Mutating a minibinder against a Cyanovirin-N domain-containing protein

The target is a Cyanovirin-N domain-containing protein from leotiomyceta.

Target sequence: MHLSTILTALTLASSVSAGFANSCSNCRLIINKAVAGYMVCDCKRTDGSTNTNADIHLGRCFGNNNGDLVPQLDGNFVHSCTVDALSPAAEHAWFLSVGCPRNDGSRHSYAVNLNAVGDISNNNGNLQCYGVN

Starting binder sequence: MEIKAENIELFNEHEAEDYTQFLLLFEGVAVFVELDKDGELEEAQAYTLAGEPAYSDENIKRIAKTFLEAYRAQ

Co-folded model of the target and the binder:
Amino acid sequence: MHLSTILTALTLASSVSAGFANSCSNCRLIINKAVAGYMVCDCKRTDGSTNTNADIHLGRCFGNNNGDLVPQLDGNFVHSCTVDALSPAAEHAWFLSVGCPRNDGSRHSYAVNLNAVGDISNNNGNLQCYGVN
Amino acid sequence: MEIKAENIELFNEHEAEDYTQFLLLFEGVAVFVELDKDGELEEAQAYTLAGEPAYSDENIKRIAKTFLEAYRAQ
Repeated sequence: MHLSTILTALTLASSVSAGFANSCSNCRLIINKAVAGYMVCDCKRTDGSTNTNADIHLGRCFGNNNGDLVPQLDGNFVHSCTVDALSPAAEHAWFLSVGCPRNDGSRHSYAVNLNAVGDISNNNGNLQCYGVN
Repeated sequence: MEIKAENIELFNEHEAEDYTQFLLLFEGVAVFVELDKDGELEEAQAYTLAGEPAYSDENIKRIAKTFLEAYRAQ
């Protein structure tokens, strides 16, 4: 039985230069009641042009583990968590604010820098995590 | 730790029905603050940009309270 990937999330801190924010900008959430967890950015292609509609459903990248947002392919955290805000707090930083229920029903709210966690990258103008969109 | 409100930058304020959230920056560290519907501090957490926890819980709360005092005085 495999243990949680929580420890591997800490090792992603050393890959700041490889994250999507080095080549993507103007990131924003699609905010409407029918759609939660879609992020859209302007992402550079390898030919120097820009895809101004690079999108990803963050539910492909994260799950909810007892109130903690964890990297997990198709973890679908949006089924249980609120997706509250996306903030550009610093150069190459995009903080996603969430509220996730713990197993005991209490709410854990916090923010995570998407450029530091979740294996999100820009592949020739297309956002992906774990090789998927 | 010396905490002055002038060194705490507000990057986002988000008001929901039952809570209000702030994303702050203090000395290169992101500080997340949540107030409940009565305006009382519900959560305060701090992370480096690389995603590592920063500061003690006591100092995180001091940063949040210093910010809130200045914010409410406006």

Every structure and effect described here comes from computational prediction, not from measurement.

In trial 1, Q21D is applied to the starting binder, the first working design, and is predicted to disfavor binding strongly. Q21, on the binder's second strand, rests against target D84 and hydrogen-bonds to it. The variant has no reliable bound model, perhaps because aspartate replaces a hydrogen-bond donor with a negative charge facing another. Q21 stays.

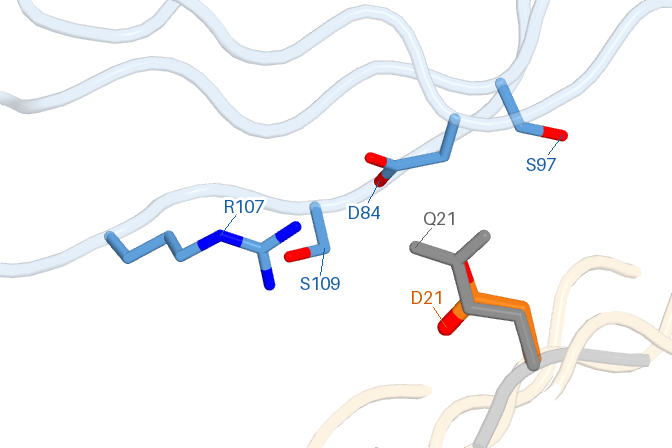
Q21D near target D84 and R107, with the old side chain gray, the new one orange and target residues blue. Dashes in these pictures mark polar contacts in a single prediction; the text goes by what most predictions agree on, which may be fewer bonds.

Trial 2, Q21K, is predicted to give a far worse binder. Lysine could in principle pair with target D84, yet no convincing complex emerges. Its length, or its charge near target R107, may make it a poor substitute for a neutral amide. The mutation is dropped.

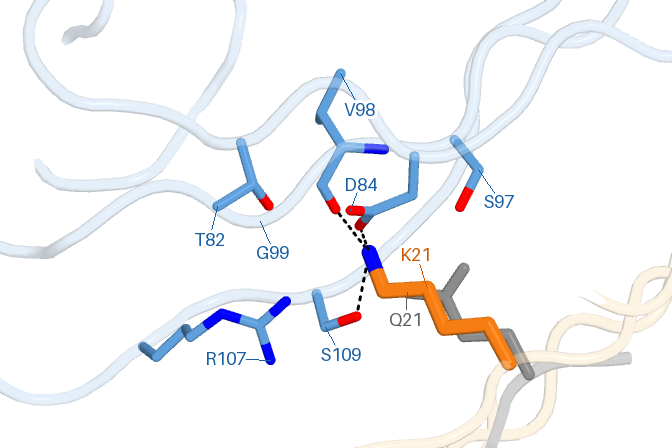
Q21K beside target D84, S97 and R107.

The A30L variant of trial 3 is expected to engage the target much less strongly than the working design. Binder A30, on the third strand, lies against target F95. With leucine the binder cannot be placed reliably, suggesting that this side chain overfills the space. Alanine is retained.

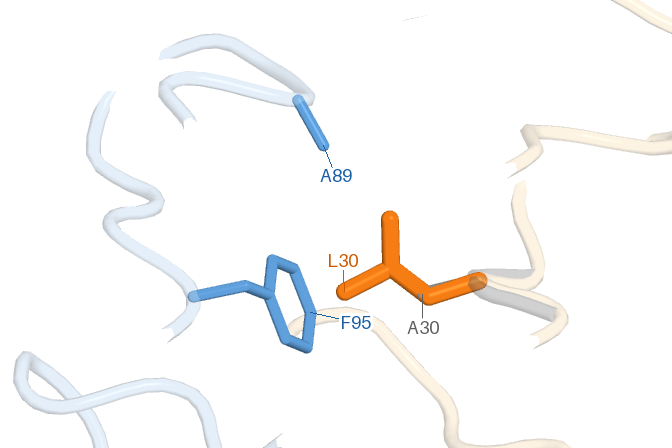
A30L laid onto the earlier design's pose, near target A89 and F95.

Trial 4 compares A50I with the working design, and its predicted binding is worse. Either residue in this binder loop only grazes target A116. Binder N12 gains a hydrogen bond to target S87, so the contacts do not explain the decline. A50 stays.

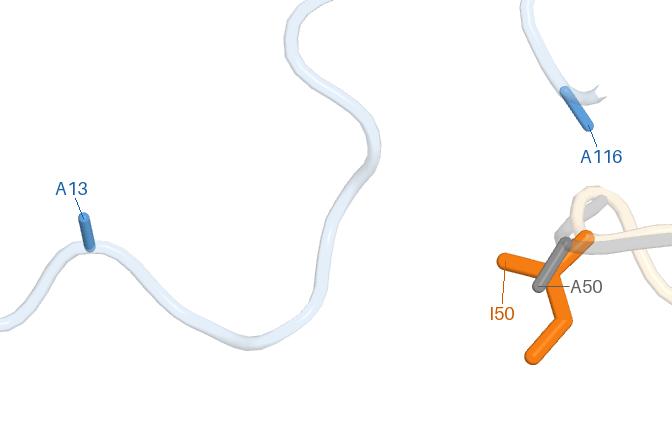
A50I with target A13 and A116.

In trial 5, the predicted consequence of Y47Q is strengthened binding. Y47, on the binder's fourth strand, hardly reaches target A111. Glutamine hydrogen-bonds to that residue's backbone and lies against target F95, while binder N12 gains packing and a hydrogen bond with target S87. A flexible amide seems to suit this exposed backbone better than a rigid ring. Y47Q enters the working design.

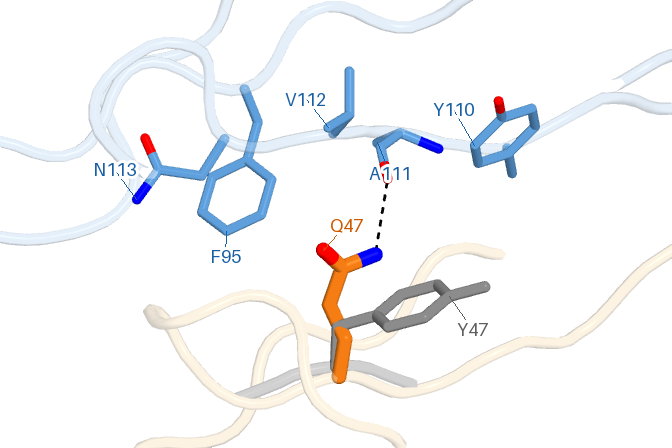
Y47Q among target F95, A111 and N113.

Applied to the working design in trial 6, H14R sharply disfavors modelled binding. H14, on the binder's first strand, hydrogen-bonds to the backbone of target D84 and sits against D84 and A85. Arginine leaves the complex uncertain and is rejected. It may be too long to reproduce histidine's close backbone contact.

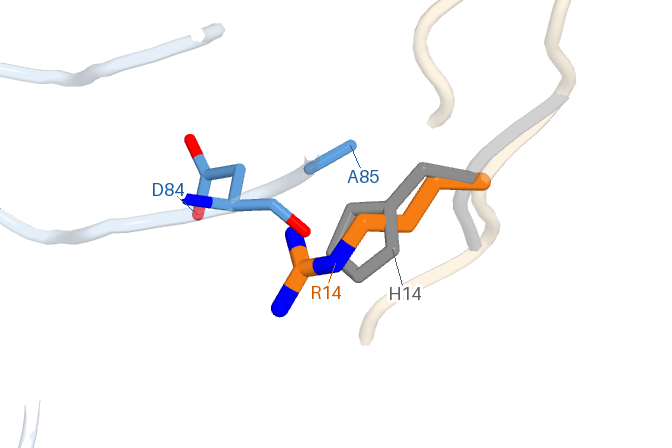
H14R laid onto the earlier design's pose, beside target D84 and A85.

Trial 7, E43Y, is expected to make a much poorer binder. E43, on the binder's fourth strand, only brushes target R102, R107, H108 and S109, yet tyrosine yields no dependable complex. Glutamate may offer longer-range attraction to the arginines, or the ring may fit badly. E43 stays.

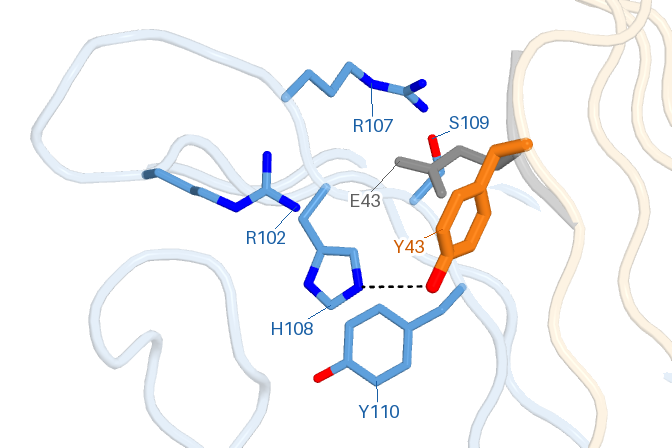
E43Y near target R102, R107 and H108.

In trial 8, the A30V variant is predicted to engage the target more strongly than the working design. Valine meets target F95 just as alanine does, and its extra methyl groups plausibly fill the space beside the ring more completely. A30V is carried forward.

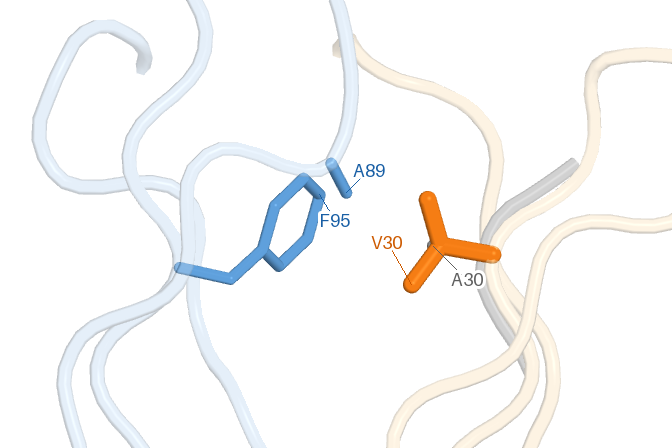
A30V beside target A89 and F95.

Trial 9 weighs V30F against the working design, and computed binding is far worse. Valine's fit against target F95 gives way to an unresolved binding arrangement. Together with the leucine result, this suggests a space with room for valine and little more. V30 is kept.

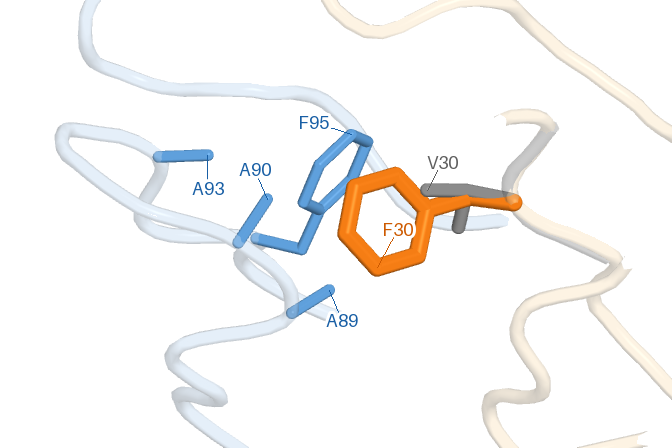
V30F laid onto the earlier design's pose, near target A89, A90 and F95.

The expected consequence of L49F, in trial 10, is weakened binding. Binder loop residue L49 nestles against target A90 and F95, and its backbone hydrogen-bonds to target N113. Phenylalanine keeps these contacts and adds target A89, but binder L23 loses its contact with target F95. The larger ring may disturb neighboring packing, and it is not adopted.

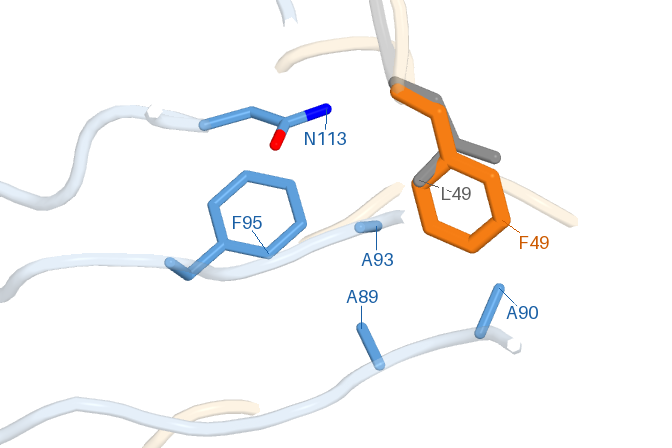
L49F among target A89, A90, F95 and N113.

Applied in trial 11, F32W+L49M is predicted to disfavor binding heavily. F32, on the binder's third strand, spans target S109, Y110 and A111, while binder L49 covers target A90 and F95. The variant has no trustworthy bound structure. Tryptophan may be too bulky, but this trial cannot separate the mutations, and both are dropped.

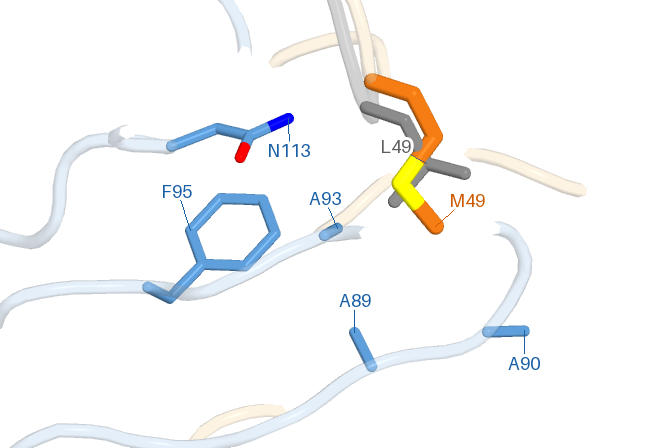
The L49M mutation of the pair, near target A90 and F95.

Trial 12, Q21F+L49D, gives what is modelled as a far worse binder. No reliable complex remains to inspect. Phenylalanine cannot supply glutamine's hydrogen bond to target D84, and aspartate would bring charge against nonpolar target A90 and F95. Either could be responsible, and neither is kept.

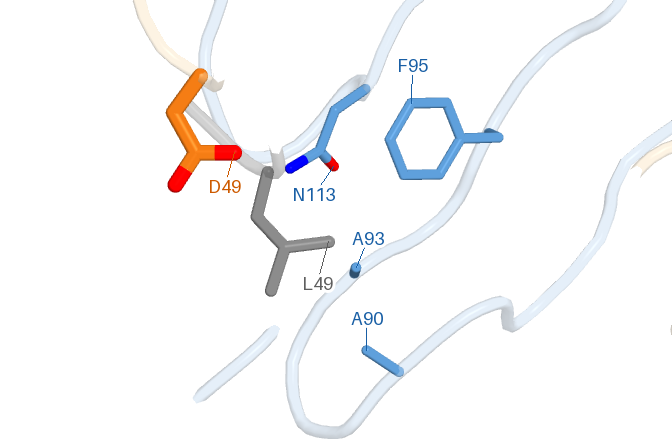
The L49D mutation of the pair, laid onto the earlier design's pose near target A90 and F95.

The Q21H variant of trial 13 is predicted to hold the target far less strongly than the working design. Its placement is uncertain, although histidine can donate a hydrogen bond. The ring probably cannot present that donor to target D84 as an amide does. Q21 remains.

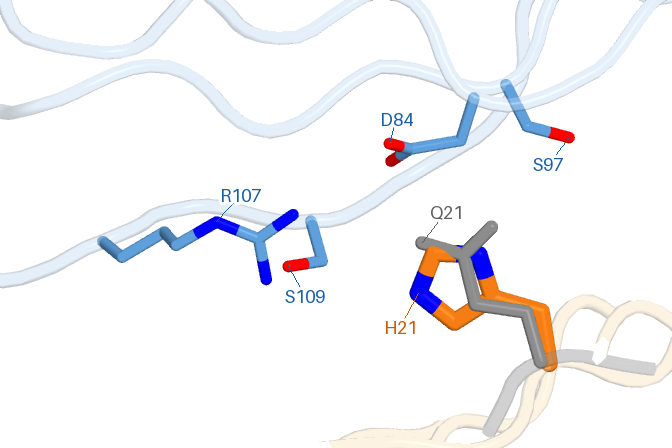
Q21H beside target D84, S97 and R107.

Trial 14 sets L49M alone against the working design, and predicted binding is worse. Methionine preserves leucine's contacts and adds target A89, so lost contacts are not the explanation; its flexibility may carry a cost. The decline is milder than with F32W+L49M, implying that F32W adds harm in that pair. L49 stays.

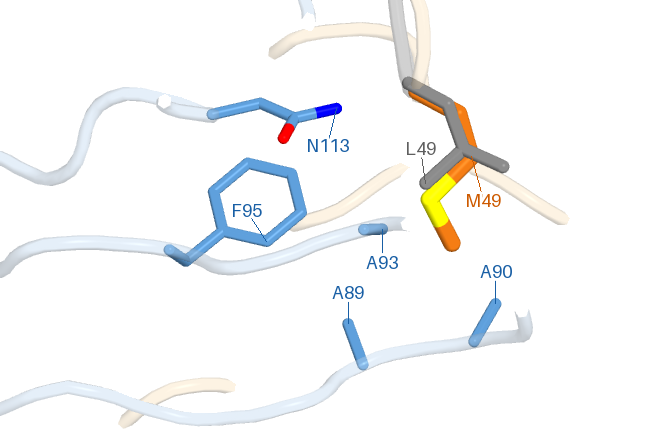
L49M among target A89, A90, F95 and N113.

In trial 15, the computed consequence of Q45N is stronger binding. On the binder's fourth strand, both amides hydrogen-bond to the backbone of target S109 and lean on target Y110. Binder F32 loses contact with target A111. The contacts do not account for the gain, though a shorter side chain may give up less freedom on binding. Q45N joins the working design.

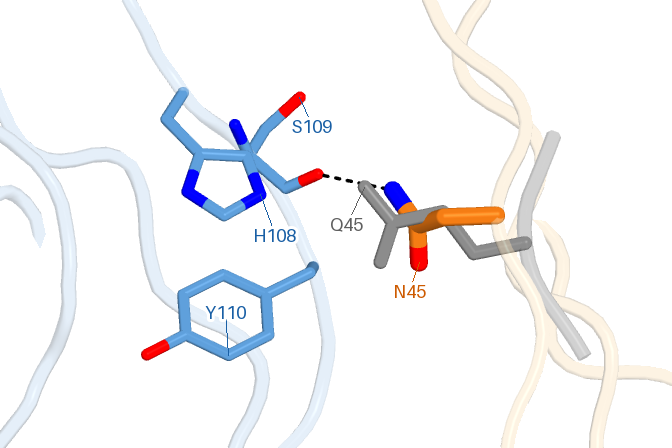
Q45N beside target H108, S109 and Y110.

Applied to the working design in trial 16, L25F is predicted to be roughly neutral for binding. L25, on the binder's second strand, scarcely meets target A89, and phenylalanine makes no persistent target contact. The position appears peripheral, and leucine is retained.

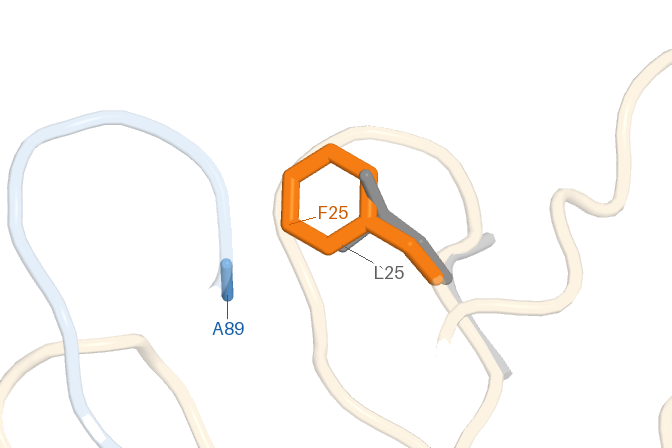
L25F near target A89.

Trial 17, E34L, is expected to produce a far weaker binder. E34, on the binder's third strand, forms a salt bridge with target R107 and a hydrogen bond with target S109. Leucine loses both and merely skims S109. Binder N12 also loses its hydrogen bond to target S87, and binder H14 and Y19 lose packing against target A85 and R107, respectively. Glutamate seems to steady a wider polar network, and it stays.

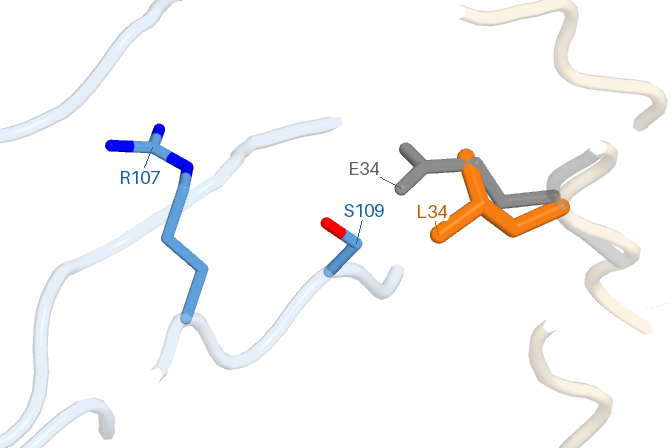
E34L beside target R107 and S109.

In trial 18, the Q21N+A50E variant is predicted to engage the target more strongly than the working design. Binder N21 keeps the hydrogen bond to target D84 without glutamine's packing, and binder E50, like alanine, only grazes target A116. Binder E34 now lies near the like charge of target D84, binder N12 loses its contacts with target S87, and binder H14 leaves target A85. These changes do not explain the gain, and neither mutation can be credited alone. Both are carried forward.

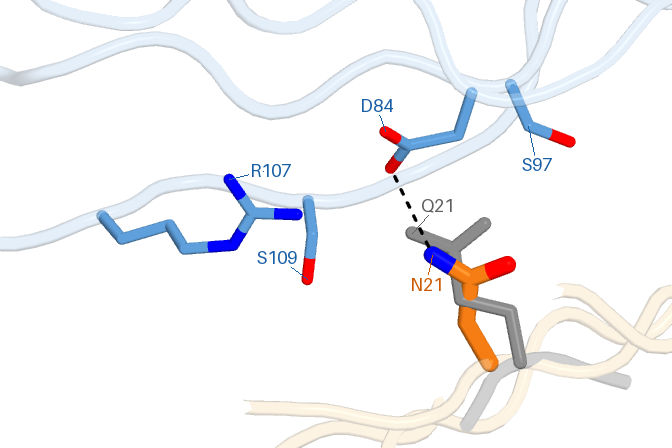
The Q21N mutation of the pair, near target D84, S97 and R107.

The best design overall is Q21N+A30V+Q45N+Y47Q+A50E. Its interface is confidently modelled, and its predicted binding is far better than that of the starting binder.

Final binder sequence: MEIKAENIELFNEHEAEDYTNFLLLFEGVVVFVELDKDGELEEANAQTLEGEPAYSDENIKRIAKTFLEAYRAQ

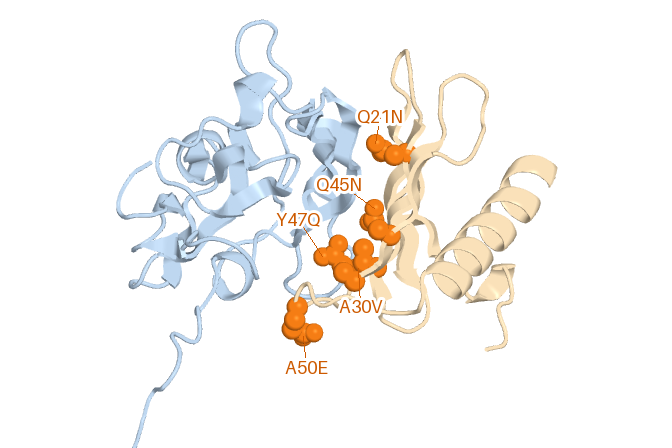
The whole final complex, with the target pale blue, the binder pale orange and side chains that differ from the start as orange spheres.

The predictions favor a binder that covers the nonpolar patch around target F95 with closely sized side chains. Binder L23, V30, Q47 and L49 surround that ring, while binder F11 covers target P88 and A89. Valine fares best of the residues tried at binder position 30, and leucine at 49. Along the target's strand, the predictions favor amides that reach its backbone: binder N45 for target S109 and binder Q47 for target A111.

Around target D84 and R107, they favor precise polar partners: binder H14 for the D84 backbone, a neutral amide at binder position 21 for D84, binder Y19 hydrogen-bonding to both residues and to target T82, and binder E34 for the R107 salt bridge. In the binder, they argue against charged residues or histidine at 21, leucine or phenylalanine at 30, phenylalanine or methionine at 49, arginine at 14, leucine at 34, tyrosine at 43 and, less directly, tryptophan at 32. On this surface, a well-fitted side chain appears to count for more than an additional contact.